Tuning an antibody Fv against an Acetoanaerobium DUF4829 protein

The starting design was an antibody Fv modelled against a DUF4829 domain-containing protein from Acetoanaerobium, lying mainly across the target's strands. All structures and binding outcomes described here were computed, not measured.

Target sequence: MENSEALKVLHHLEDLLKQEDNKAIYDLMTHDFKSRVGMDHYLRLEKYRLNLSLPLCLVHIYEASDEKMMLRVKQESKSDHESFANILFVKEEEMWKLSGVLT

Starting design: VH: QVQLVQSGAEVKKPGSSVKVSCKASGGSFSNYPISWVRQAPGQGLEYLGEVVPGSGSANYNKKFKGRVTITADKSTSTAYMELSSLRSEDTAVYYCARNDLSIEDFDYKISYWGQGTMVTVSS VL: DVVMTQSPLSLPVTLGQPASISCRSSQSLLNFNGNNLLNWFQQRPGQSPRRLIYKASTRASGVPDRFSGSGSGTDFTLKISRVEAEDVGVYYCMQSVNLLLTFGQGTKLEIK

Structure prediction before any mutation:
């Protein structure tokens, strides 16, 4: 997996977050997530908001394959301390889908 | 057969620093975070932070207010934890542990622990 | 920070009897994928901790089936169906729902 593909996927997510386009973020979710959480519930409930502070900076790729990509990113912090998150993408039907965020 | 072998016990004076090493063997070093956890005598477990050896990216428990530094040396497969401005309250056993990241569960699994290093801070 | 609260802190048990340990978190441990990221560790006297349970209810490899975990959200329980002498030690819950890992205070299990 090249850094350029990881950056493209991360920048796409960042653009959706910047626009606050939660419908588009829902469409980015995996089939498994969508089978458990409907669009209406996703849009209404605060617990489904991704807790990511922009901008995001790619720091490390834990795993990258044709099927899975787990990234560590640095995110904006209002404190003196650096803030990080881990983001997991999986490939479904030729598209990278968001599978998890750990903050 | 992943193994984490830590450096030996240390006796330190207040105000000094200690650096504990954790040598990993039997697996990939770069791909797994190394965490540090301490345990004061008769007390519970307390998380200090972690380092990702491949990038050197470290994440810290802010309780230690910049007194802790966690690093890794890929060439020797060794992680380090340094604690500065030591106080008597820092007397504890310090453990390193390897986090096995689970992509399927998207979870940290602390699967392997070092043997512990006793650090005694006394006048 | 996610605060983890265990009860009881001291648990004397008769050999062969069941034991139950409670862990409560200050916020939900349910992650994006629908897993409860609650872990249980056992620390025998003089030893490093070892993992017993992850994802609230999944036993780690090599852990006897007399150990079981349950719970969801903020309330979790570790049970030992029949306590054996080798079970003496301190038990800790730990959340892994965020990068800053936090532990409960520990429960000391003793044979009375």
């Amino acid at each position: 997996m090249e850094n350029s593909e990881a950056l493209k996927v991360l920048h796409h997510l960042e653009d959706l977050l910047k626009q606050e386009d939660n419908k588009a973020i829902y469409d980015l979710m995996t089939h498994d997530f969508k089978s458990r959480v409907g669009m209406d519930h996703y849009l209404r409930l605060e617990k489904y908001r991704l807790n990511l502070s922009l901008p995001l900076c790619l720091v490390h790729i834990y795993e990258a394959s044709d099927e899975k990509m787990m990234l560590r990113v640095k995110q904006e912090s209002k404190s003196d301390h650096e803030s990080f998150a881990n983001i997991l993408f999986v490939k479904e039907e030729e598209m990278w889908k968001l599978s998890g965020v750990l903050t | 057969q992943v193994q984490l072998v830590q450096s030996g016990a240390e006796v330190k004076k207040p105000g000094s620093s200690v650096k504990v090493s954790c040598k990993a063997s039997g697996g990939s070093f770069s791909n797994y975070p190394i965490s540090w956890v301490r345990q004061a005598p008769g007390q519970g477990l307390e998380y200090l932070g972690e380092v990702v050896p491949g990038s050197g990216s470290a994440n810290y428990n802010k309780k230690f207010k910049g007194r802790v530094t966690i690093t890794a040396d890929k060439s020797t497969s060794t992680a380090y934890m340094e604690l500065s401005s030591l106080r008597s309250e820092d007397t504890a056993v310090y453990y390193c542990a390897r986090n096995d990241l689970s992509i399927e569960d998207f979870d940290y699994k602390i699967s392997y622990w070092g043997q512990g290093t006793m650090v005694t801070v006394s006048s | 920070d996610v605060v983890m609260t265990q009860s009881p802190l001291s648990l004397p048990v008769t050999l062969g009897q069941p034991a139950s340990i409670s862990c409560r978190s200050s916020q939900s441990l349910l992650n994006f994928n629908g897993n409860n990221l609650l872990n249980w560790f056992q620390q025998r006297p003089g030893q490093s901790p070892r993992r017993l349970i992850y994802k609230a209810s999944t036993r780690a490899s090599g852990v006897p089936d007399r150990f079981s975990g349950s719970g969801s959200g903020t309330d979790f329980t570790l049970k030992i169906s029949r306590v054996e002498a080798e079970d003496v030690g301190v038990y800790y819950c730990m959340q892994s729902v965020n990068l800053l890992l936090t532990f409960g205070q520990g429960t000391k299990l003793e044979i009375k």

Numbering is sequential along each chain, and binder residues are marked heavy or light. In CDR-H3, heavy Phe106 lay on a largely nonpolar patch that included target Met70, Leu88, Gly100 and Leu102. Heavy Pro33, Val52 and Leu101 gathered around target Tyr62, while heavy Glu50 formed a salt bridge with target Arg72. Light Phe32 in CDR-L1 sat among target Met29, Phe33, Leu50 and Leu98, and light Leu99 in CDR-L3 shared a backbone hydrogen bond with target Thr103. Each trial was built on and compared with the best design so far, called the template.

1. The binding prediction for heavy S57Y with light F32V was a large loss. Heavy Ser57 had hydrogen-bonded to target Arg72, and light Phe32 had occupied a hydrophobic site. Valine may have been too short for that site, but the variant could not be placed reliably on the target, leaving the cause open.

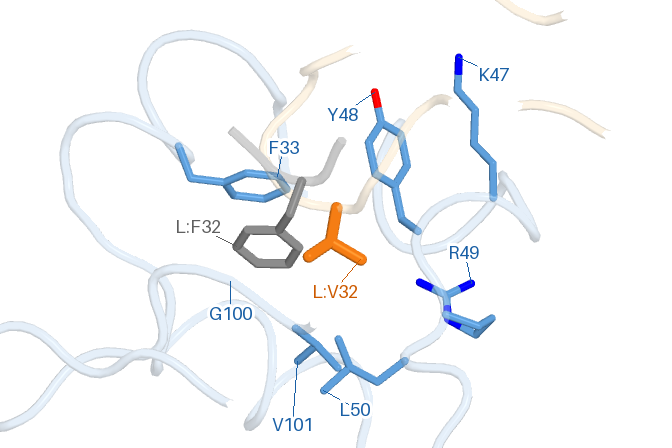
Light F32V near target Phe33, Leu50 and Gly100, with the old side chain gray, the new one orange and target residues blue. Here and below, any dashes link polar atoms that lie close in one sampled model; the text goes by what most predictions agree on, which may be fewer bonds.

2. Heavy S57L with light F32Y was predicted to make the binder far inferior to the template. Again, no dependable binding geometry emerged. Leucine lacks the hydroxyl that serine could offer target Arg72, and tyrosine would bring one toward the nonpolar target Met29 and Leu98, so either swap could have been costly.

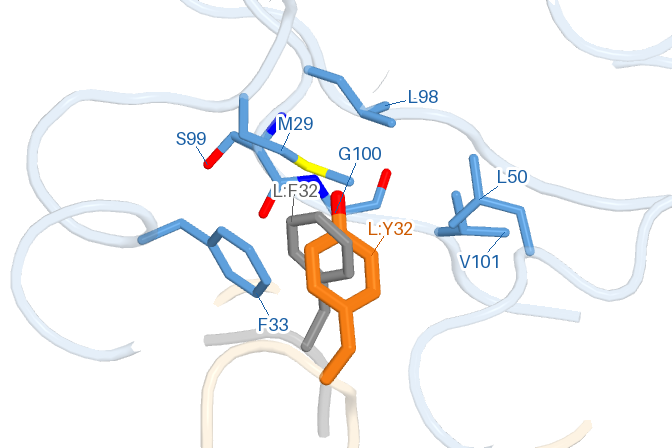
Light F32Y among target Met29, Phe33 and Leu98.

3. Heavy S57F with heavy Y108F was expected to leave the binder holding the target less tightly. Heavy Ser57 and Tyr108 had hydrogen-bonded to target Arg72 and Asn86, respectively, whereas the phenylalanines rested against target Val59 and Tyr62. Nonpolar contact apparently made a poor substitute for those bonds.

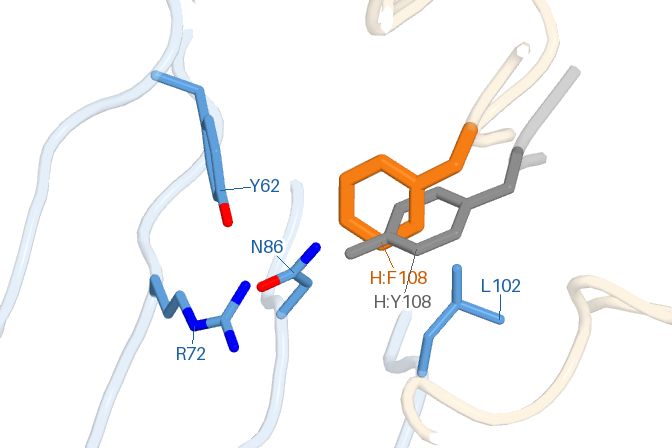
Heavy Y108F beside target Tyr62, Arg72 and Asn86.

4. The computed binding call for heavy F106Y with light N98S was a loss. Heavy Tyr106 kept target Leu88 but left Met70 and Leu102 for Val90 and Ser99, perhaps because its hydroxyl suited the original patch poorly. Light Ser98, like the asparagine before it, only grazed the target.

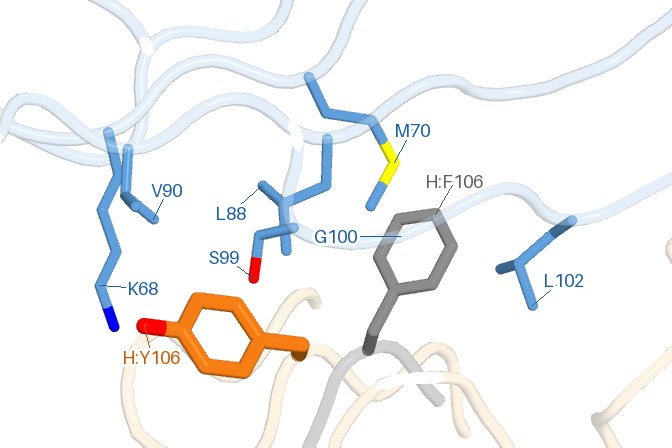
Heavy F106Y with target Met70, Leu88, Val90 and Ser99.

5. In modelled binding, heavy G54N with light N98Q made the binder superior to the template. Heavy Asn54 in CDR-H2 supplied a side chain against target His60, which glycine had scarcely reached, and heavy Asn31 gained a backbone hydrogen bond to that histidine. Light Gln98 remained peripheral. Fuller engagement of target His60 was a plausible explanation, though neither swap was tested alone. Both were carried forward.

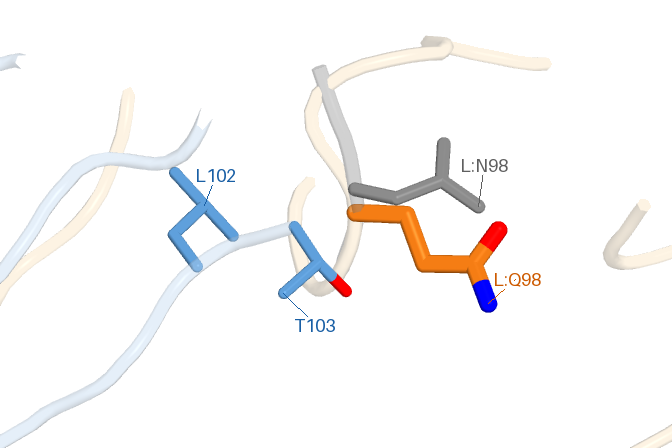
Light N98Q near target Leu102 and Thr103.

6. Heavy L101I with heavy F106L was predicted to leave binding weaker. Heavy Ile101 added target Leu102 to its contacts, but heavy Leu106 no longer reached target Met70, Asn86, Ile87 or Val101. Light Leu99 also lost its packing against the target's final residues. Leucine probably covered the strand surface less well than a flat ring.

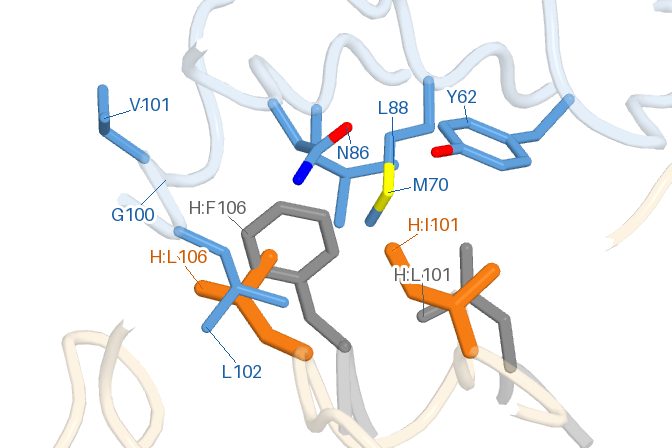
Heavy F106L and L101I with target Tyr62, Met70, Leu88 and Leu102.

7. The binding prediction for heavy S30P with heavy I103K was a loss. Heavy Lys103 formed a salt bridge with target Glu63 but gave up isoleucine's contacts with target Lys68, Met70 and Leu88. Neither residue at heavy position 30 touched the target steadily, yet neighboring heavy Asn31 lost its hydrogen bonds. Lost packing or a proline-distorted CDR-H1 may have outweighed the new charge pair.

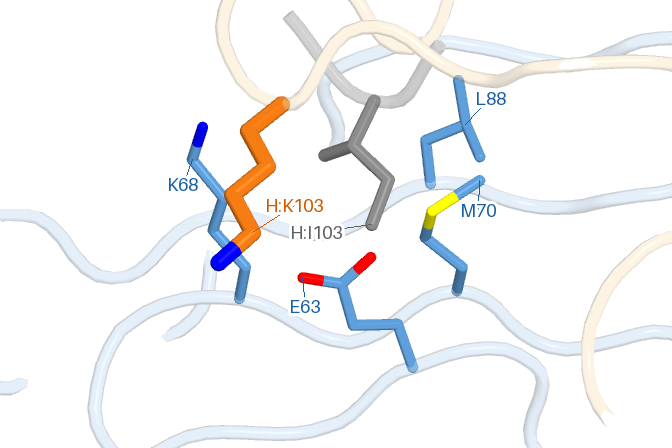
Heavy I103K beside target Glu63, Lys68 and Met70.

8. Light F32M made the binder superior to the template in computed binding. Light Met32 kept target Met29, Ser99 and Gly100 and the backbone hydrogen bond to target Arg36, while exchanging target Leu50 for Phe33 and Leu98. Its flexible, nonpolar chain presumably fitted between helix and strand better than the rigid ring. This lone swap joined the template.

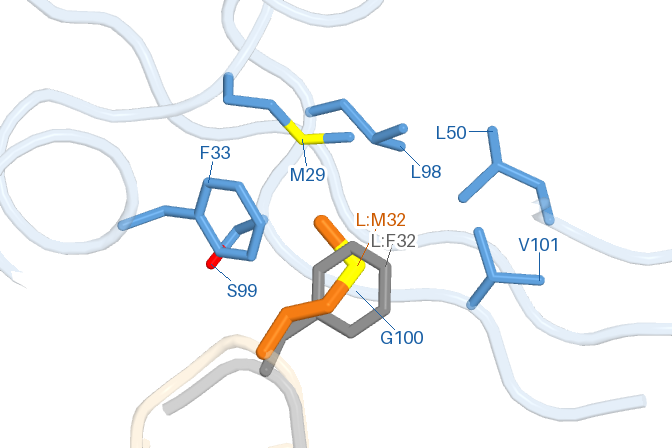
Light F32M among target Met29, Phe33, Leu50 and Leu98.

9. Heavy I103V with light V97I was expected to leave binding about as tight as before. Heavy Val103 still met target Glu63, Lys68 and Met70, suggesting that isoleucine's extra carbon was dispensable. Light position 97 only brushed target Leu102 with either residue. Neither swap was kept.

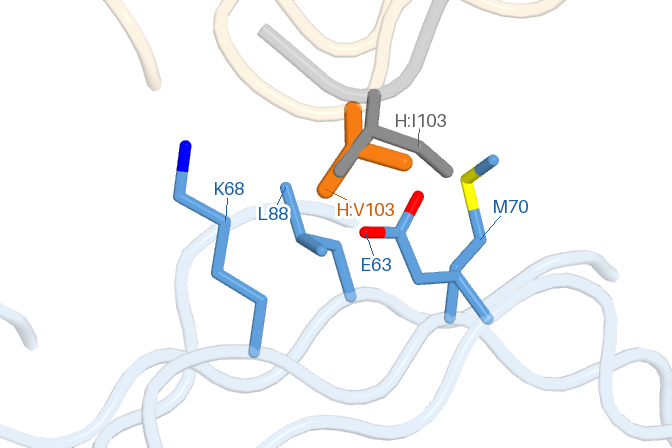
Heavy I103V beside target Glu63, Lys68 and Met70.

10. The computed binding call for light M32N with light V97W was a large loss. No trustworthy complex emerged, so the new contacts were unknown. A short, polar asparagine may have failed to replace methionine against target Met29 and Leu98, or tryptophan may have crowded CDR-L3 near target Leu102.

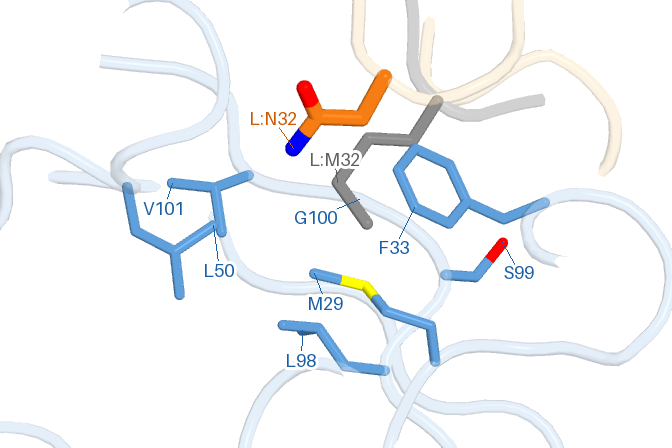
Light M32N with target Met29, Phe33 and Leu98.

11. In predicted binding, heavy E104Y with heavy F106V made the binder far inferior to the template. Heavy Val106 retained much of the patch but lost target Ile87 and Val101. Heavy Tyr104 only skimmed target Leu88 and Ser99, whereas glutamate had lain near target Lys68. The missing ring and the missing negative charge could both have mattered.

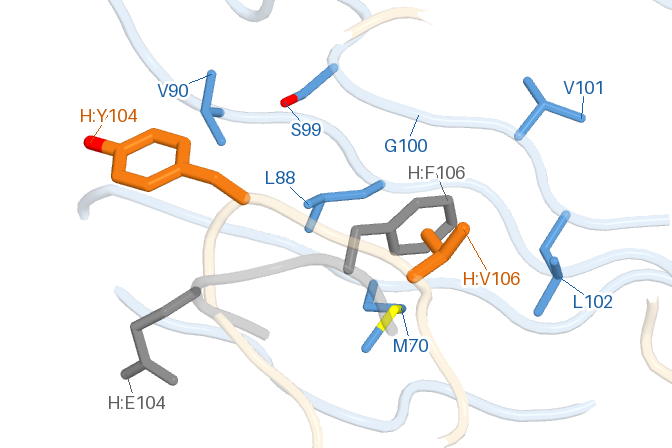
Heavy F106V and E104Y with target Met70, Leu88, Ser99 and Val101.

12. Heavy I103V with light N33G was predicted to leave the binder holding the target more tightly. Heavy Val103 preserved isoleucine's contacts, while light Gly33 gave up a hydrogen bond to target Ser99. Elsewhere, heavy Ser57 and Asn59 gained hydrogen bonds to target Arg72 and the Phe84 backbone. The level result with heavy I103V in trial 9 suggested that glycine let CDR-L1 settle more comfortably, although it was not tested alone. Both swaps entered the template.

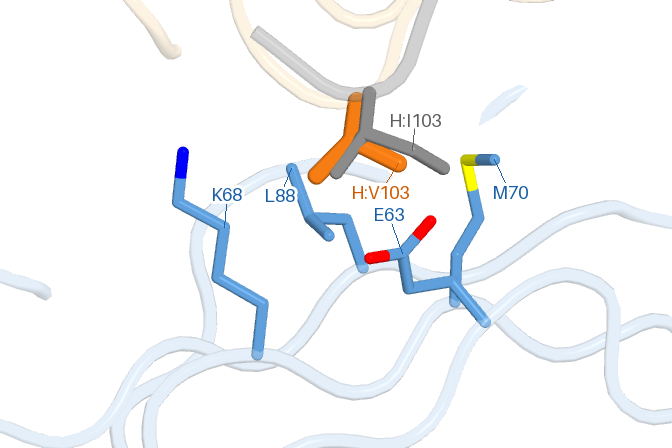
Heavy I103V with target Glu63, Lys68, Met70 and Leu88.

13. The binding prediction for heavy V103I with light G33Y was a large loss. Heavy Ile103 added target Leu88, and light Tyr33 made new contacts with target Phe33, Ser99 and Gly100. However, heavy Ser57 lost contacts with target Arg72 and Phe84. Since isoleucine had served in earlier templates, the bulky tyrosine may have shifted the binder at the expense of CDR-H2.

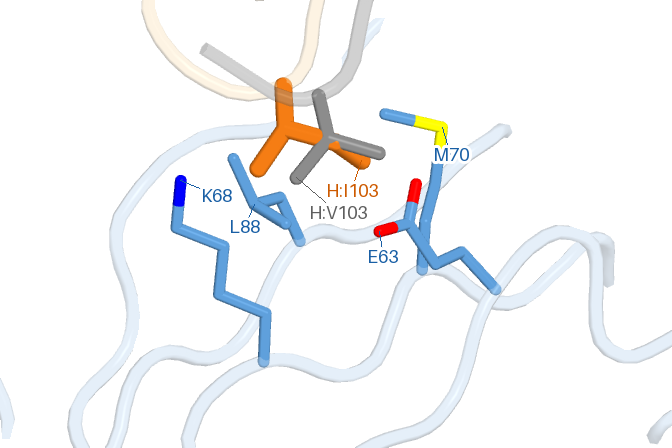
Heavy V103I near target Glu63, Met70 and Leu88.

14. Heavy L101F with light M32Q made the binder far inferior to the template in modelled binding. Heavy Phe101 kept target Met70 but lost Tyr62, and heavy Asn31 lost hydrogen bonds nearby. Light Gln32 bonded to the backbone of target Val101 but abandoned Met29 and Leu98. Hydrophobic packing thus appeared to suffer at both sites.

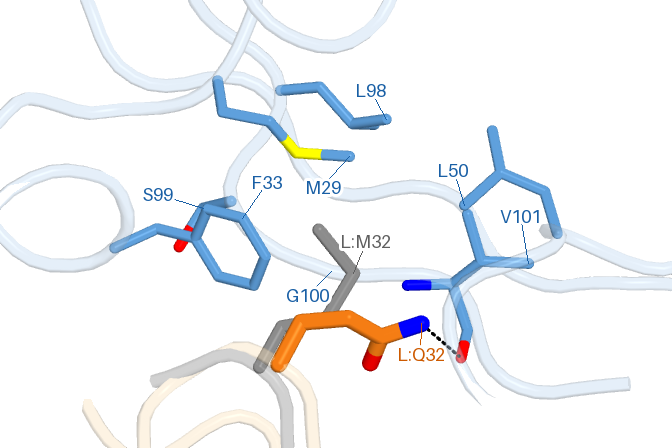
Light M32Q among target Met29, Leu98, Gly100 and Val101.

15. Heavy N54R with light S96G was expected to loosen binding. Heavy Arg54 still lay against target His60, and light position 96 stayed at the fringe of target Leu102, so the local contacts did not explain the result. Farther off, heavy Ser57 and Asn59 lost the hydrogen bonds acquired in trial 12.

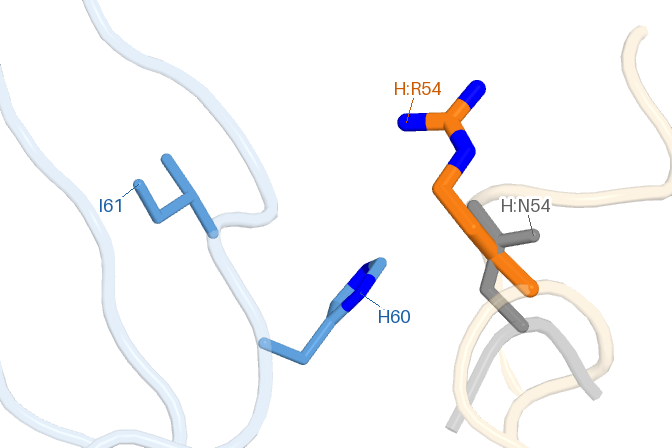
Heavy N54R beside target His60 and Ile61.

16. The computed binding call for heavy L101Y with light S96F was a large loss. Like phenylalanine before it, heavy Tyr101 lost target Tyr62, and heavy Asn31 again lost hydrogen bonds. The repetition suggested that a ring fitted poorly here. Light Phe96 hardly met the target, but its bulk could also have disturbed the loops.

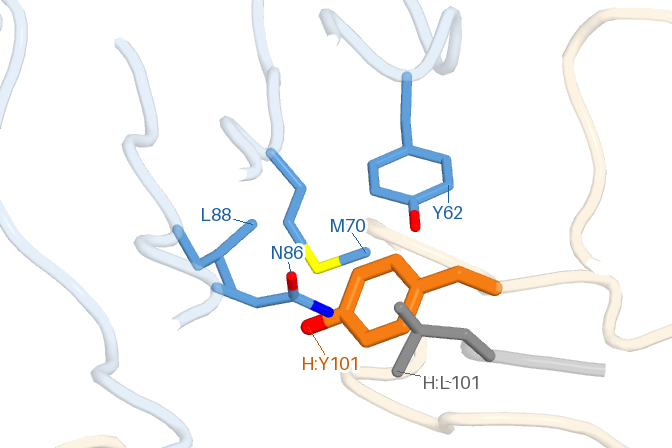
Heavy L101Y with target Tyr62, Met70 and Asn86.

17. In predicted binding, heavy V103F put the binder roughly on par with the template. The ring kept target Glu63 and Met70 but lost Lys68, which also lost its salt bridge with heavy Glu104. New contacts from heavy Asn54 and Ser55 to target His60 may have compensated. The template kept valine.

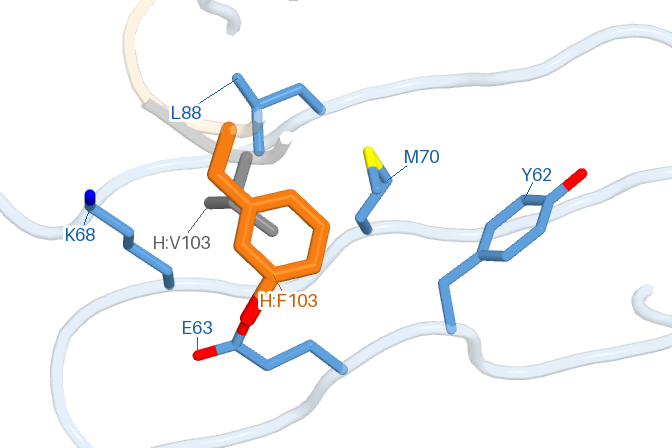
Heavy V103F beside target Glu63, Lys68 and Met70.

18. Heavy V103Y was expected to leave the binder holding the target about as tightly. Heavy Tyr103 retained target Glu63 and Lys68 and traded Met70 for Leu88, while the heavy Glu104 salt bridge again disappeared. This position seemed to accept uncharged side chains of quite different sizes. The swap was not adopted.

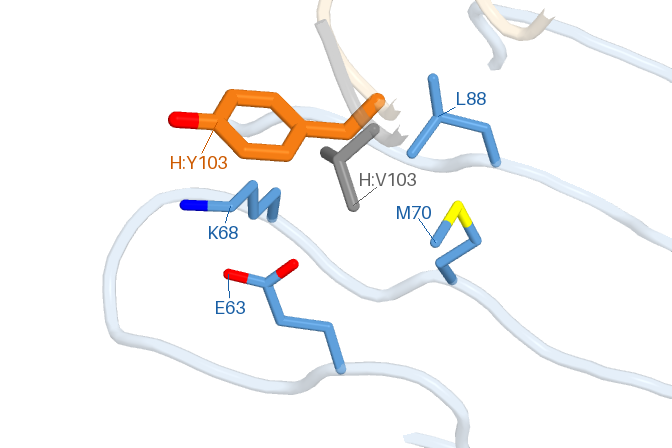
Heavy V103Y beside target Glu63, Lys68 and Leu88.

The best design was the template from trial 12, carrying heavy G54N and I103V with light F32M, N33G and N98Q. Its predicted binding was far better than that of the starting design, and its interface was modelled with confidence.

Final design: VH: QVQLVQSGAEVKKPGSSVKVSCKASGGSFSNYPISWVRQAPGQGLEYLGEVVPNSGSANYNKKFKGRVTITADKSTSTAYMELSSLRSEDTAVYYCARNDLSVEDFDYKISYWGQGTMVTVSS VL: DVVMTQSPLSLPVTLGQPASISCRSSQSLLNMGGNNLLNWFQQRPGQSPRRLIYKASTRASGVPDRFSGSGSGTDFTLKISRVEAEDVGVYYCMQSVQLLLTFGQGTKLEIK

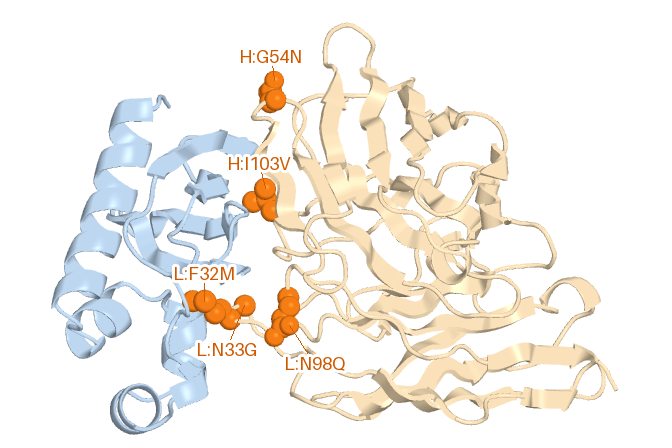
The whole final complex, with the target pale blue, the binder pale orange and side chains that differ from the start shown as orange spheres.

For this target, the predictions favored well-fitted hydrophobic side chains at the main contacts: phenylalanine at heavy 106 over target Met70, Leu88 and Leu102, leucine at heavy 101 against target Tyr62, and methionine at light 32 beside target Met29 and Leu98. Light Leu99 held the end of the target chain. Heavy 103 was permissive, accepting valine, isoleucine, phenylalanine or tyrosine.

Around these, the predictions favored polar partners: heavy Asn31 and Asn54 for target His60, heavy Glu50 and Ser57 for target Arg72, heavy Asn59 for the backbone of target Phe84, and heavy Tyr108 for target Asn86. Glycine at light 33 accompanied the best arrangement.

The choices to avoid were inferred from paired swaps and so were less certain. They included smaller side chains or tyrosine at heavy 106, rings at heavy 101, lysine at heavy 103, short or polar residues at light 32, and bulk at heavy 57 or light 33. A new salt bridge or hydrogen bond did not improve predicted binding when it came at the cost of the established contacts around target His60, Tyr62 or Arg72.